# Editing a minibinder against Vibrio adenylate kinase

The binder covers a largely helical surface of Vibrio adenylate kinase, where hydrophobic side chains lie among polar and acidic ones, with loops at the edges. All structures and binding effects described here are computed, not measured.

Target: MARTDDVGKETMKKVVFVSGVHGSGKGTLCHALNNLLGINSYSASSLIKSNSDYIEDSKFIDSADKNQAALILGLSKLTDDKLLLDGHFCLLNKSKEIVKLDYSVFDAMELSLVVYVECEPVELSRRLMTRDGADFSVDLLRSFQNTEYEHAHSFCLDRNIPLVKFHSGIDETSNIVDEIENL

Starting binder, 67 residues: MKKYSKEELEKEYEKMSDEEFEELMEAIKEAVKNGDFTTLTIKQIADYIFFTSYFYKRGLSLRKYLQ

Structure prediction before any mutation:
Amino acid sequence: MARTDDVGKETMKKVVFVSGVHGSGKGTLCHALNNLLGINSYSASSLIKSNSDYIEDSKFIDSADKNQAALILGLSKLTDDKLLLDGHFCLLNKSKEIVKLDYSVFDAMELSLVVYVECEPVELSRRLMTRDGADFSVDLLRSFQNTEYEHAHSFCLDRNIPLVKFHSGIDETSNIVDEIENL
Amino acid sequence: MKKYSKEELEKEYEKMSDEEFEELMEAIKEAVKNGDFTTLTIKQIADYIFFTSYFYKRGLSLRKYLQ
């Protein structure tokens, strides 16, 4: 009897990407899911920071490319069979313009599920002022969340990745448990 | 500081020799097989990101290609 099954293939971890504007409630949701399901959560920014010690002496890779590579490196080191990764599909630049992130890094993550955390724009504005002293217009926050959801939704649709929307302050964590457990 | 756009990266890969491409694919294959990307340079991880997306856009899987 020869067990030559996957011939050195490794089972890929199941990555649940938890996306949403800063202040939308991603951390609260990740904490609740950890309590209910025992699934560890990681932030994309923390993985980047922890893996940014590489020194590149070539002019090929700029800081954005290095950050993406650091993220993929950090993700590869995690041993969880299933995990939550919080992050963003869009950013605001210094001019408060909405910047859509290229899909290539998300392709490399091999996402199993995207959870989009949405927050009412008026409440989001209040949270950002209270937490960070940041004064964003409600209209900008509405546009930012809508653009980020559309960008994530287009990615997931094109790749046949499930996407669920979680309404912060309205939905119960239990509403999305089945999607995560069935991965 | 030189910044590579997606289009500039595609041009670079088109100039890559068959030997260079095969060496890159073998390095990525080993990292994927072992689930350990610490064996790759930062450039090679960027190449992995590019090729993963390149295959997905064509309805293919880089992981299956590397098998």
């Amino acid at each position: 009897m020869a067990r030559t099954d996957d011939v050195g293939k490794e089972t890929m971890k199941k990555v649940v990407f938890v996306s949403g504007v800063h202040g939308s409630g991603k951390g609260t949701l990740c904490h609740a899911l950890n309590n209910l399901l025992g699934i560890n959560s990681y932030s994309a920014s923390s993985l980047i920071k922890s893996n940014s010690d590489y020194i590149e002496d070539s002019k090929f890779i700029d800081s954005a490319d290095k950050n993406q590579a650091a993220l993929i490196l950090g993700l590869s080191k995690l041993t969880d069979d299933k995990l939550l990764l919080d992050g963003h599909f869009c950013l605001l630049n210094k001019s408060k313009e909405i910047v859509k992130l290229d899909y290539s890094v998300f392709d490399a993550m091999e996402l199993s599920l995207v959870v989009y955390v949405e927050c009412e724009p008026v409440e989001l504005s209040r949270r950002l002022m209270t937490r960070d002293g940041a004064d964003f217009s409600v209209d900008l926050l509405r546009s930012f969340q809508n653009t980020e959801y559309e960008h994530a939704h287009s990615f997931c649709l094109d790749r046949n990745i499930p996407l669920v929307k979680f309404h912060s302050g309205i939905d119960e964590t239990s509403n999305i448990v089945d999607e995560i457990e069935n991965l | 500081m030189k910044k590579y756009s997606k289009e500039e990266l595609e041009k670079e890969y088109e100039k890559m020799s068959d030997e260079e491409f095969e060496e890159l694919m073998e390095a990525i294959k080993e990292a994927v097989k072992n689930g350990d990307f610490t064996t790759l340079t930062i450039k090679q991880i960027a190449d992995y990101i590019f090729f993963t997306s390149y295959f997905y856009k064509r309805g293919l899987s880089l992981r299956k290609y590397l098998q």

Each trial edits the working design, the best binder so far. Edited residues always belong to the binder, and the residues they touch belong to the target.

## Trial 1

Q: Ile49, in the binder's third helix, packs against Gln68, Ile72, Ser104 and Ala108. In the loops, Lys2 grazes Asp62 and Leu40 has no steady partner. True or false: K2I/L40F/I49S would favor binding.

A: False; it is predicted to disfavor binding strongly, and no reliable complex emerges. Small, polar serine probably leaves a gap where isoleucine fits, though the three edits cannot be separated.

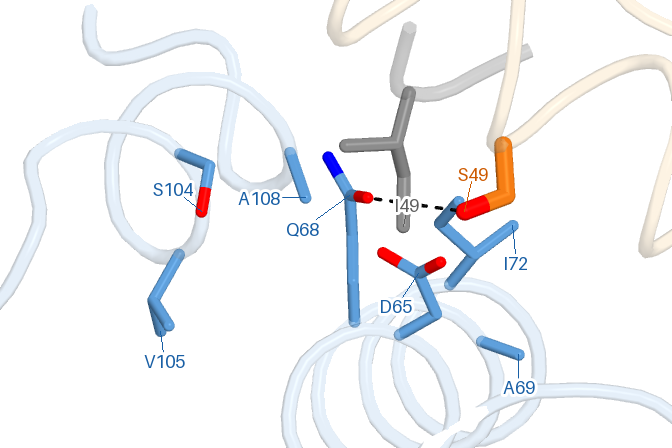
I49S near target Gln68, Ile72, Ser104 and Ala108, with the old side chain gray, the new one orange and target residues blue. Here and below, any dashes link polar atoms that lie close in one sampled model; the text follows the consensus of the predictions, so the two can differ.

## Trial 2

Q: Loop residues Lys3 and Phe37 rest on Asp62 and on Ile72 and Ser76, respectively, while helical Ser53 meets Ser104. I need a binder at least as good as the working design. Does K3H/F37L/S53K clear that bar?

A: No, it is predicted to fall far short, with no dependable placement. Leucine lacks phenylalanine's broad ring, and lysine may be too long for serine's niche.

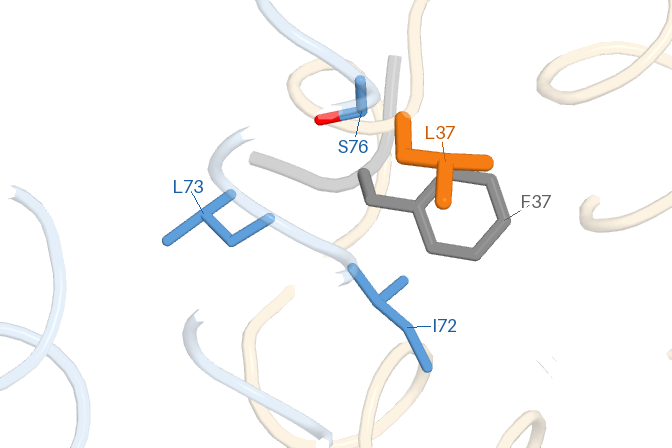
F37L beside target Ile72, Leu73 and Ser76.

## Trial 3

Q: Arg63, in the fourth helix, lies against Met12 and forms a salt bridge with Glu110. Tyr4 brushes Phe60, Ile61 and Asp65, and Asn34 makes no lasting contact. Is Y4I/N34R/R63K likely to strengthen binding?

A: No, it is predicted to weaken it greatly, leaving the binder's position uncertain. Lysine keeps the charge but may not reproduce arginine's reach and flat, hydrogen-bonding tip.

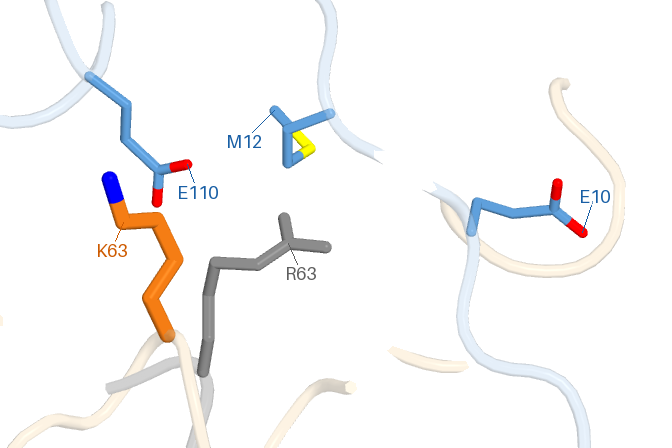
R63K, overlaid on the earlier pose, near target Met12 and Glu110.

## Trial 4

Q: In the third helix, Ile45 contacts Ala69, Ile72 and Leu73, and Tyr48 contacts Ile72 and Ala108. Arg63 pairs with Glu110. True or false: I45M/Y48F/R63K would improve on the working design.

A: False; predicted binding is much worse, without a convincing complex. The edits look conservative, yet methionine loses isoleucine's branched shape and phenylalanine loses tyrosine's hydroxyl. Either could matter, as could the recurring R63K.

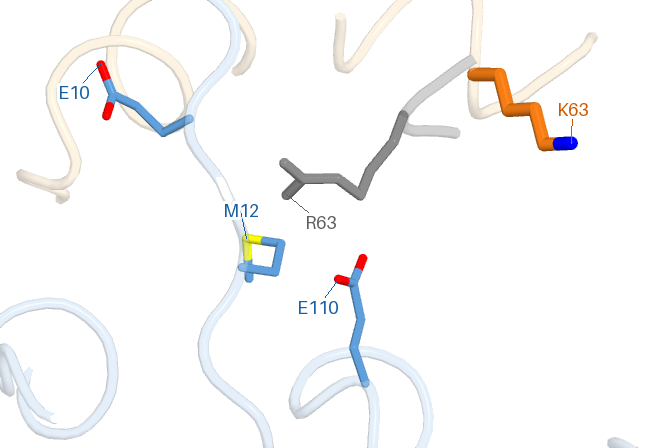
R63K, superimposed on the earlier pose, with target Glu10, Met12 and Glu110.

## Trial 5

Q: Leu9, in the first helix, has no steady partner. Ile49 sits between Ile72 and Ala108, and Arg63 bridges to Glu110. Does L9F/I49V/R63Y at least match the working design?

A: No, the prediction puts it far behind and finds no trustworthy pose. Valine may underfill the space, and tyrosine cannot form a salt bridge.

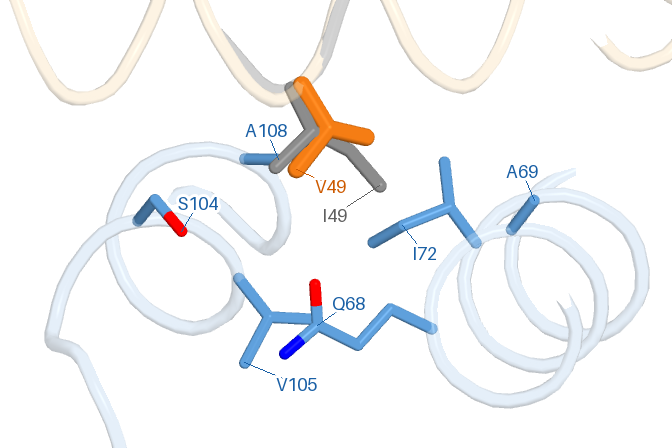
I49V, laid onto the earlier pose, among target Gln68, Ile72, Ser104 and Ala108.

## Trial 6

Q: Lys2 skims Asp62, and Phe37 covers Ile72 and Ser76. Ile42, in the third helix, lightly touches Tyr54, Glu56, Ile61 and Ala69. Is K2D/F37N/I42H likely to tighten binding?

A: No, binding is expected to be far weaker, and the binder finds no clear position. Two hydrophobic side chains turn polar, probably costing nonpolar contact, and the new aspartate may repel the target's Asp62.

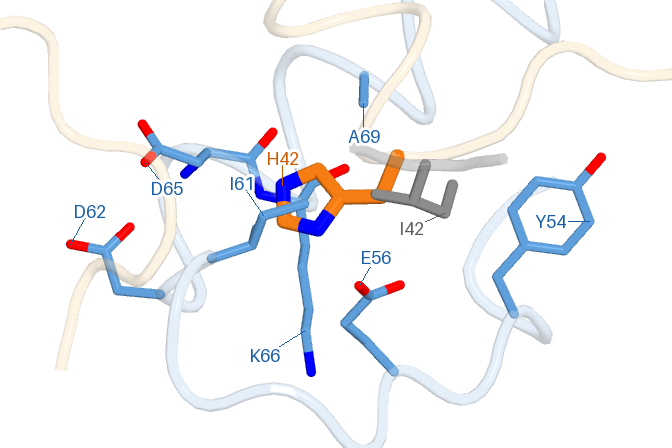
I42H, overlaid on the earlier pose, near target Tyr54, Glu56, Ile61 and Ala69.

## Trial 7

Q: Leu40 has no regular contact, Tyr48 leans on Ile72 and Ala108, and Tyr56, further along the third helix, just reaches Asp107. True or false: L40I/Y48W/Y56L would favor binding.

A: False; a large loss is predicted, with no reliable pose. Tryptophan's larger ring may fit poorly in tyrosine's place, although its companions could also be responsible.

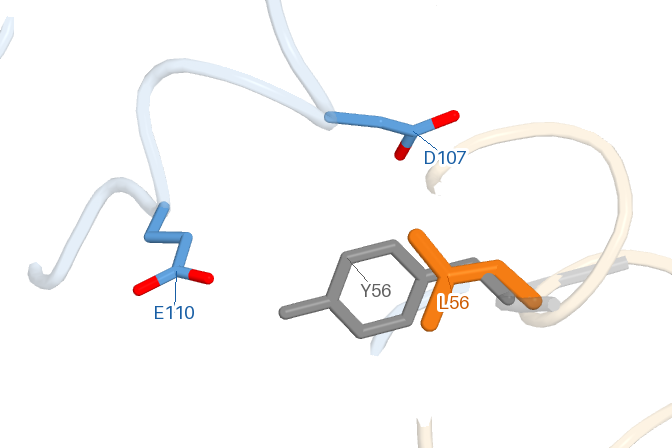
Y56L, laid onto the earlier pose, near target Asp107 and Glu110.

## Trial 8

Q: In the second helix, Lys29 has no steady partner and Lys33 grazes Lys9 and Glu10. Thr52, in the third, packs against Asp107. I need to match the working design. Does K29R/K33M/T52S manage that?

A: Yes, and it is predicted to surpass it by far, so it becomes the working design. The binder's Ser52 meets both Asp107 and Ala108, while Arg29 and Met33 make no steady contact. Binder Tyr48 gains a hydrogen bond to the Ala108 backbone and Phe37 reaches Leu73, though Lys43 loses its packing on Ile61. Removing threonine's methyl may let the helix settle closer, but no variant isolates that edit.

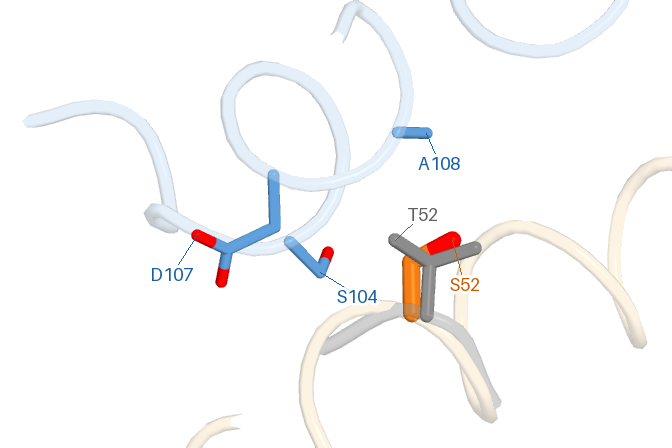
T52S beside target Ser104, Asp107 and Ala108.

## Trial 9

Q: Lys3 now brushes Phe60, and Lys6, in the first helix, forms a salt bridge with Asp102. Ala46, in the third, only just reaches Ile61. Is K3Y/K6N/A46L likely to strengthen binding?

A: Yes, predicted binding improves, and these edits join the working design. The binder's Leu46 packs against Ile61 and Asp65, and its Ser53 now packs against Asp107. Tyr3 still only grazes Phe60, and Asn6 gives up the salt bridge. Leucine plausibly fills space that alanine leaves open, though the gain belongs to the set.

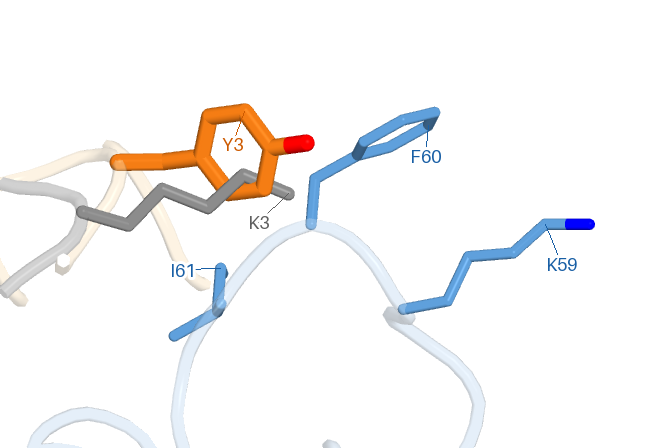
K3Y near target Lys59, Phe60 and Ile61.

## Trial 10

Q: Phe37 covers Ile72, Leu73 and Ser76, and its backbone hydrogen-bonds to Ser76. Neighboring Thr38 skims Leu73 and Lys77. Ser53 contacts Ser104 and hydrogen-bonds to Asp107. True or false: F37L/T38S/S53T would favor binding.

A: False; it is predicted to disfavor binding heavily. Both hydrogen bonds survive, and binder Leu40 adds one from its backbone to Tyr54, which Ser38 also brushes. However, Leu37 loses Leu73, and Thr53 no longer packs against Asp107. The reduced hydrophobic cover at position 37 is a plausible cause.

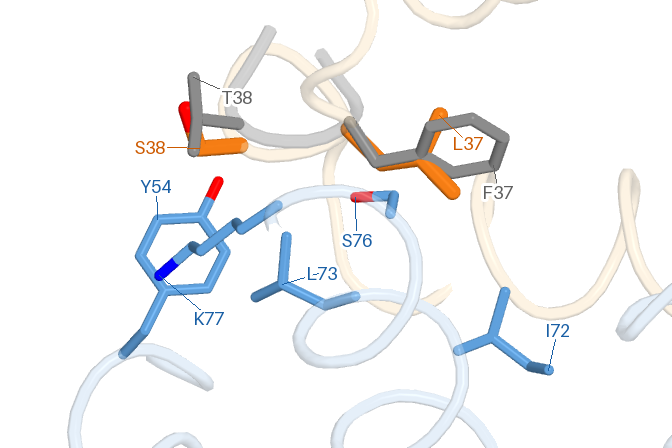
F37L/T38S near target Tyr54, Ile72, Leu73, Ser76 and Lys77.

## Trial 11

Q: Phe37 lies across Ile72, Leu73 and Ser76, Ser53 bonds to Asp107, and terminal Gln67 grazes Gly8. Is F37L/S53T/Q67N at least as good as the working design?

A: No, it is predicted to fall well short, and its placement is unreliable. F37L and S53T recur without T38S, so suspicion falls on that shared pair.

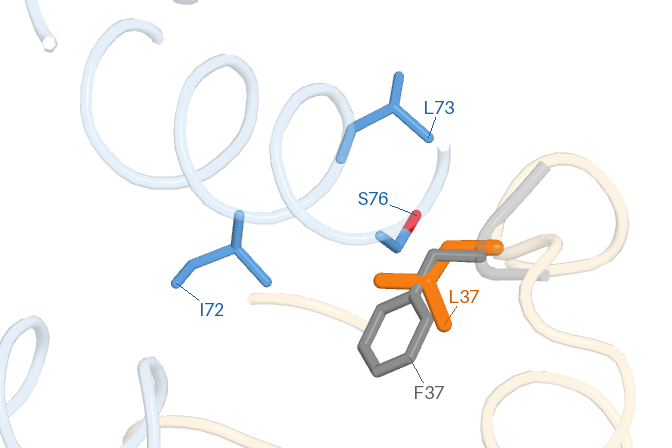
F37L, overlaid on the earlier pose, with target Ile72, Leu73 and Ser76.

## Trial 12

Q: Loop residue Gly35 barely reaches Ser76, Ser53 meets Ser104 and Asp107, and Tyr56 rests on Arg159. Is G35H/S53T/Y56R likely to strengthen binding?

A: No, the predicted effect is about neutral, and the working design stays. The binder's Thr53 keeps serine's contacts and hydrogen bond, and Arg56 packs against Asp107 as well as Arg159. His35 brushes Thr11, Lys13, Ser76 and Lys77, and Lys2 gains a backbone hydrogen bond with Asp62. Threonine seems tolerable here, which points toward F37L in the previous two trials.

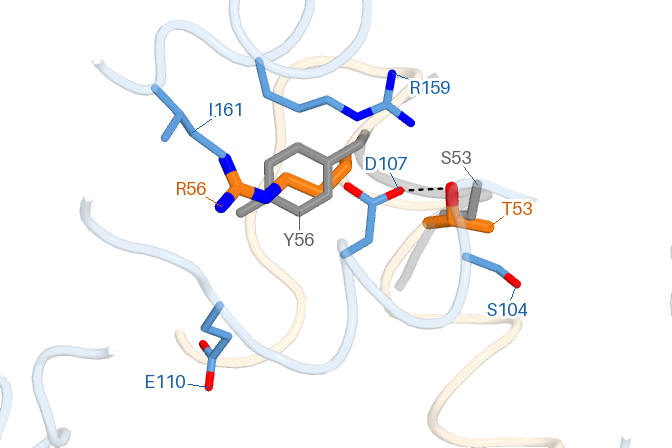
S53T/Y56R near target Ser104, Asp107 and Arg159.

## Trial 13

Q: Met33 has no steady partner and Gly35 skims Ser76. Tyr48 packs against Ile72 and Ala108 and hydrogen-bonds to the latter's backbone. True or false: M33I/G35Y/Y48E would favor binding.

A: False; computed binding drops sharply, with no credible pose. Glutamate removes the ring and puts charge against nonpolar residues. Together with Y48F and Y48W, this suggests that tyrosine's shape and hydroxyl both matter.

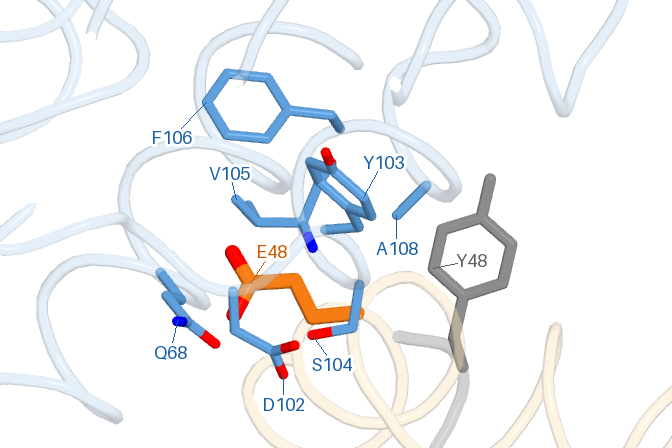
Y48E, laid onto the earlier pose, near target Gln68, Ser104 and Ala108.

## Trial 14

Q: Tyr3 grazes Phe60, Ile49 nestles among Gln68, Ile72, Ser104 and Ala108, and Ser52 meets Asp107 and Ala108. I need to lose no ground. Does Y3W/I49A/S52E clear that bar?

A: No, it is predicted to be far worse, and no dependable complex forms. Alanine probably leaves a cavity, while glutamate brings bulk and like charge to the target's Asp107.

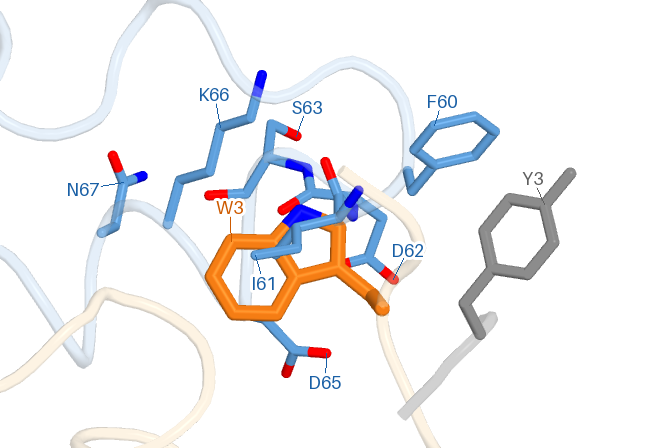
Y3W, superimposed on the earlier pose, near target Phe60, Ile61 and Asp62.

## Trial 15

Q: Tyr3 brushes Phe60, Tyr4 packs against Ile61, and Arg63 contacts Met12 and pairs with Glu110. Is Y3W/Y4W/R63I likely to strengthen binding?

A: No, it is expected to weaken it considerably. The binder's Trp3 does pack against Phe60, but Trp4 leaves Ile61 and only grazes Asp65. Ile63 touches Glu110 without a salt bridge and loses Met12. These losses seem to outweigh the new aromatic contact.

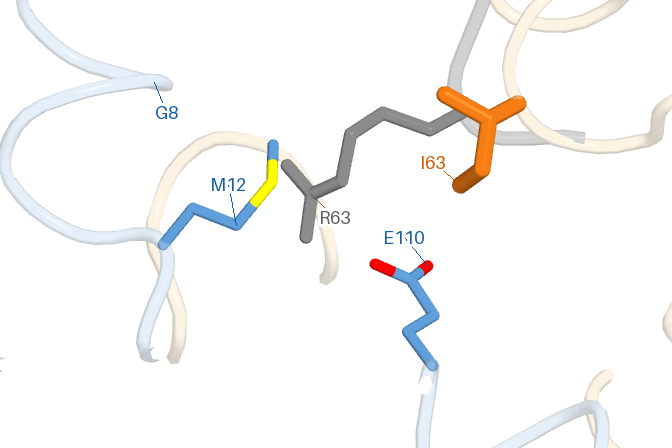
R63I near target Gly8, Met12 and Glu110.

## Trial 16

Q: Phe37 spans Ile72, Leu73 and Ser76, Ser53 hydrogen-bonds to Asp107, and Tyr56 leans on Arg159. True or false: F37H/S53K/Y56R would favor binding.

A: False; predicted binding is much poorer, with no settled pose. Y56R appears in a neutral variant, so the likelier causes are the smaller, more polar ring at position 37 and crowding by lysine at 53.

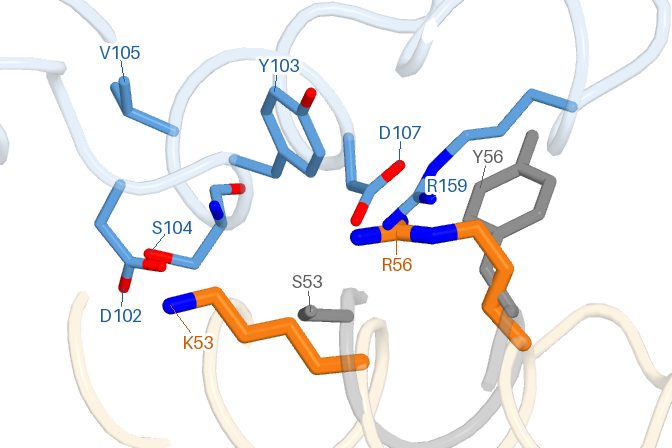
S53K/Y56R, overlaid on the earlier pose, near target Ser104, Asp107 and Arg159.

## What this target wants

The best design carries K3Y/K6N/K29R/K33M/A46L/T52S, from trials 8 and 9. It is predicted to bind far better than the start, with a confidently modelled interface.

Final binder: MKYYSNEELEKEYEKMSDEEFEELMEAIREAVMNGDFTTLTIKQILDYIFFSSYFYKRGLSLRKYLQ

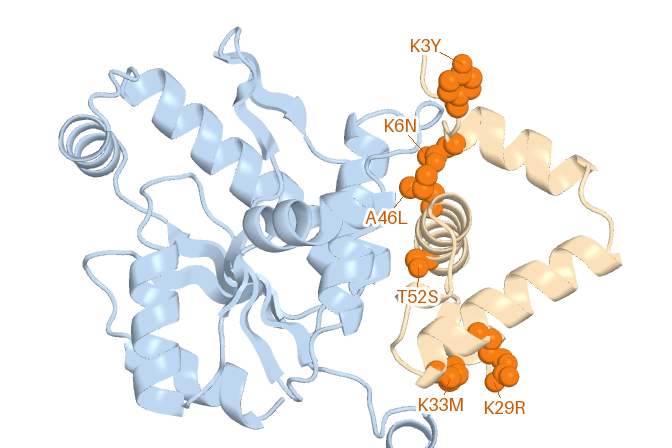
The final complex, with the target pale blue, the binder pale orange and the side chains that differ from the start as orange spheres.

Because edits come in threes, preferences at single positions are inferences. The predictions favor a hydrophobic core around the target's Ile72, made by the binder's Phe37, Ile45, Tyr48 and Ile49. Position 37 suits a large nonpolar ring, 45 and 49 suit isoleucine, and 48 suits tyrosine, which also hydrogen-bonds to the target's Ala108 backbone. Binder Tyr4, Ile42 and Leu46 extend the packing over the target's Ile61.

Beside the target's Asp107, the predictions favor small hydroxyl side chains: serine at binder position 52, and serine or threonine at 53. At the rim, they favor arginine at 63, paired with the target's Glu110, while 56 appears to accept tyrosine or arginine.

They argue against shrinking the binder's Ile49, replacing its Phe37, Tyr48 or Arg63 even with similar residues, and putting long, charged side chains at 52 or 53.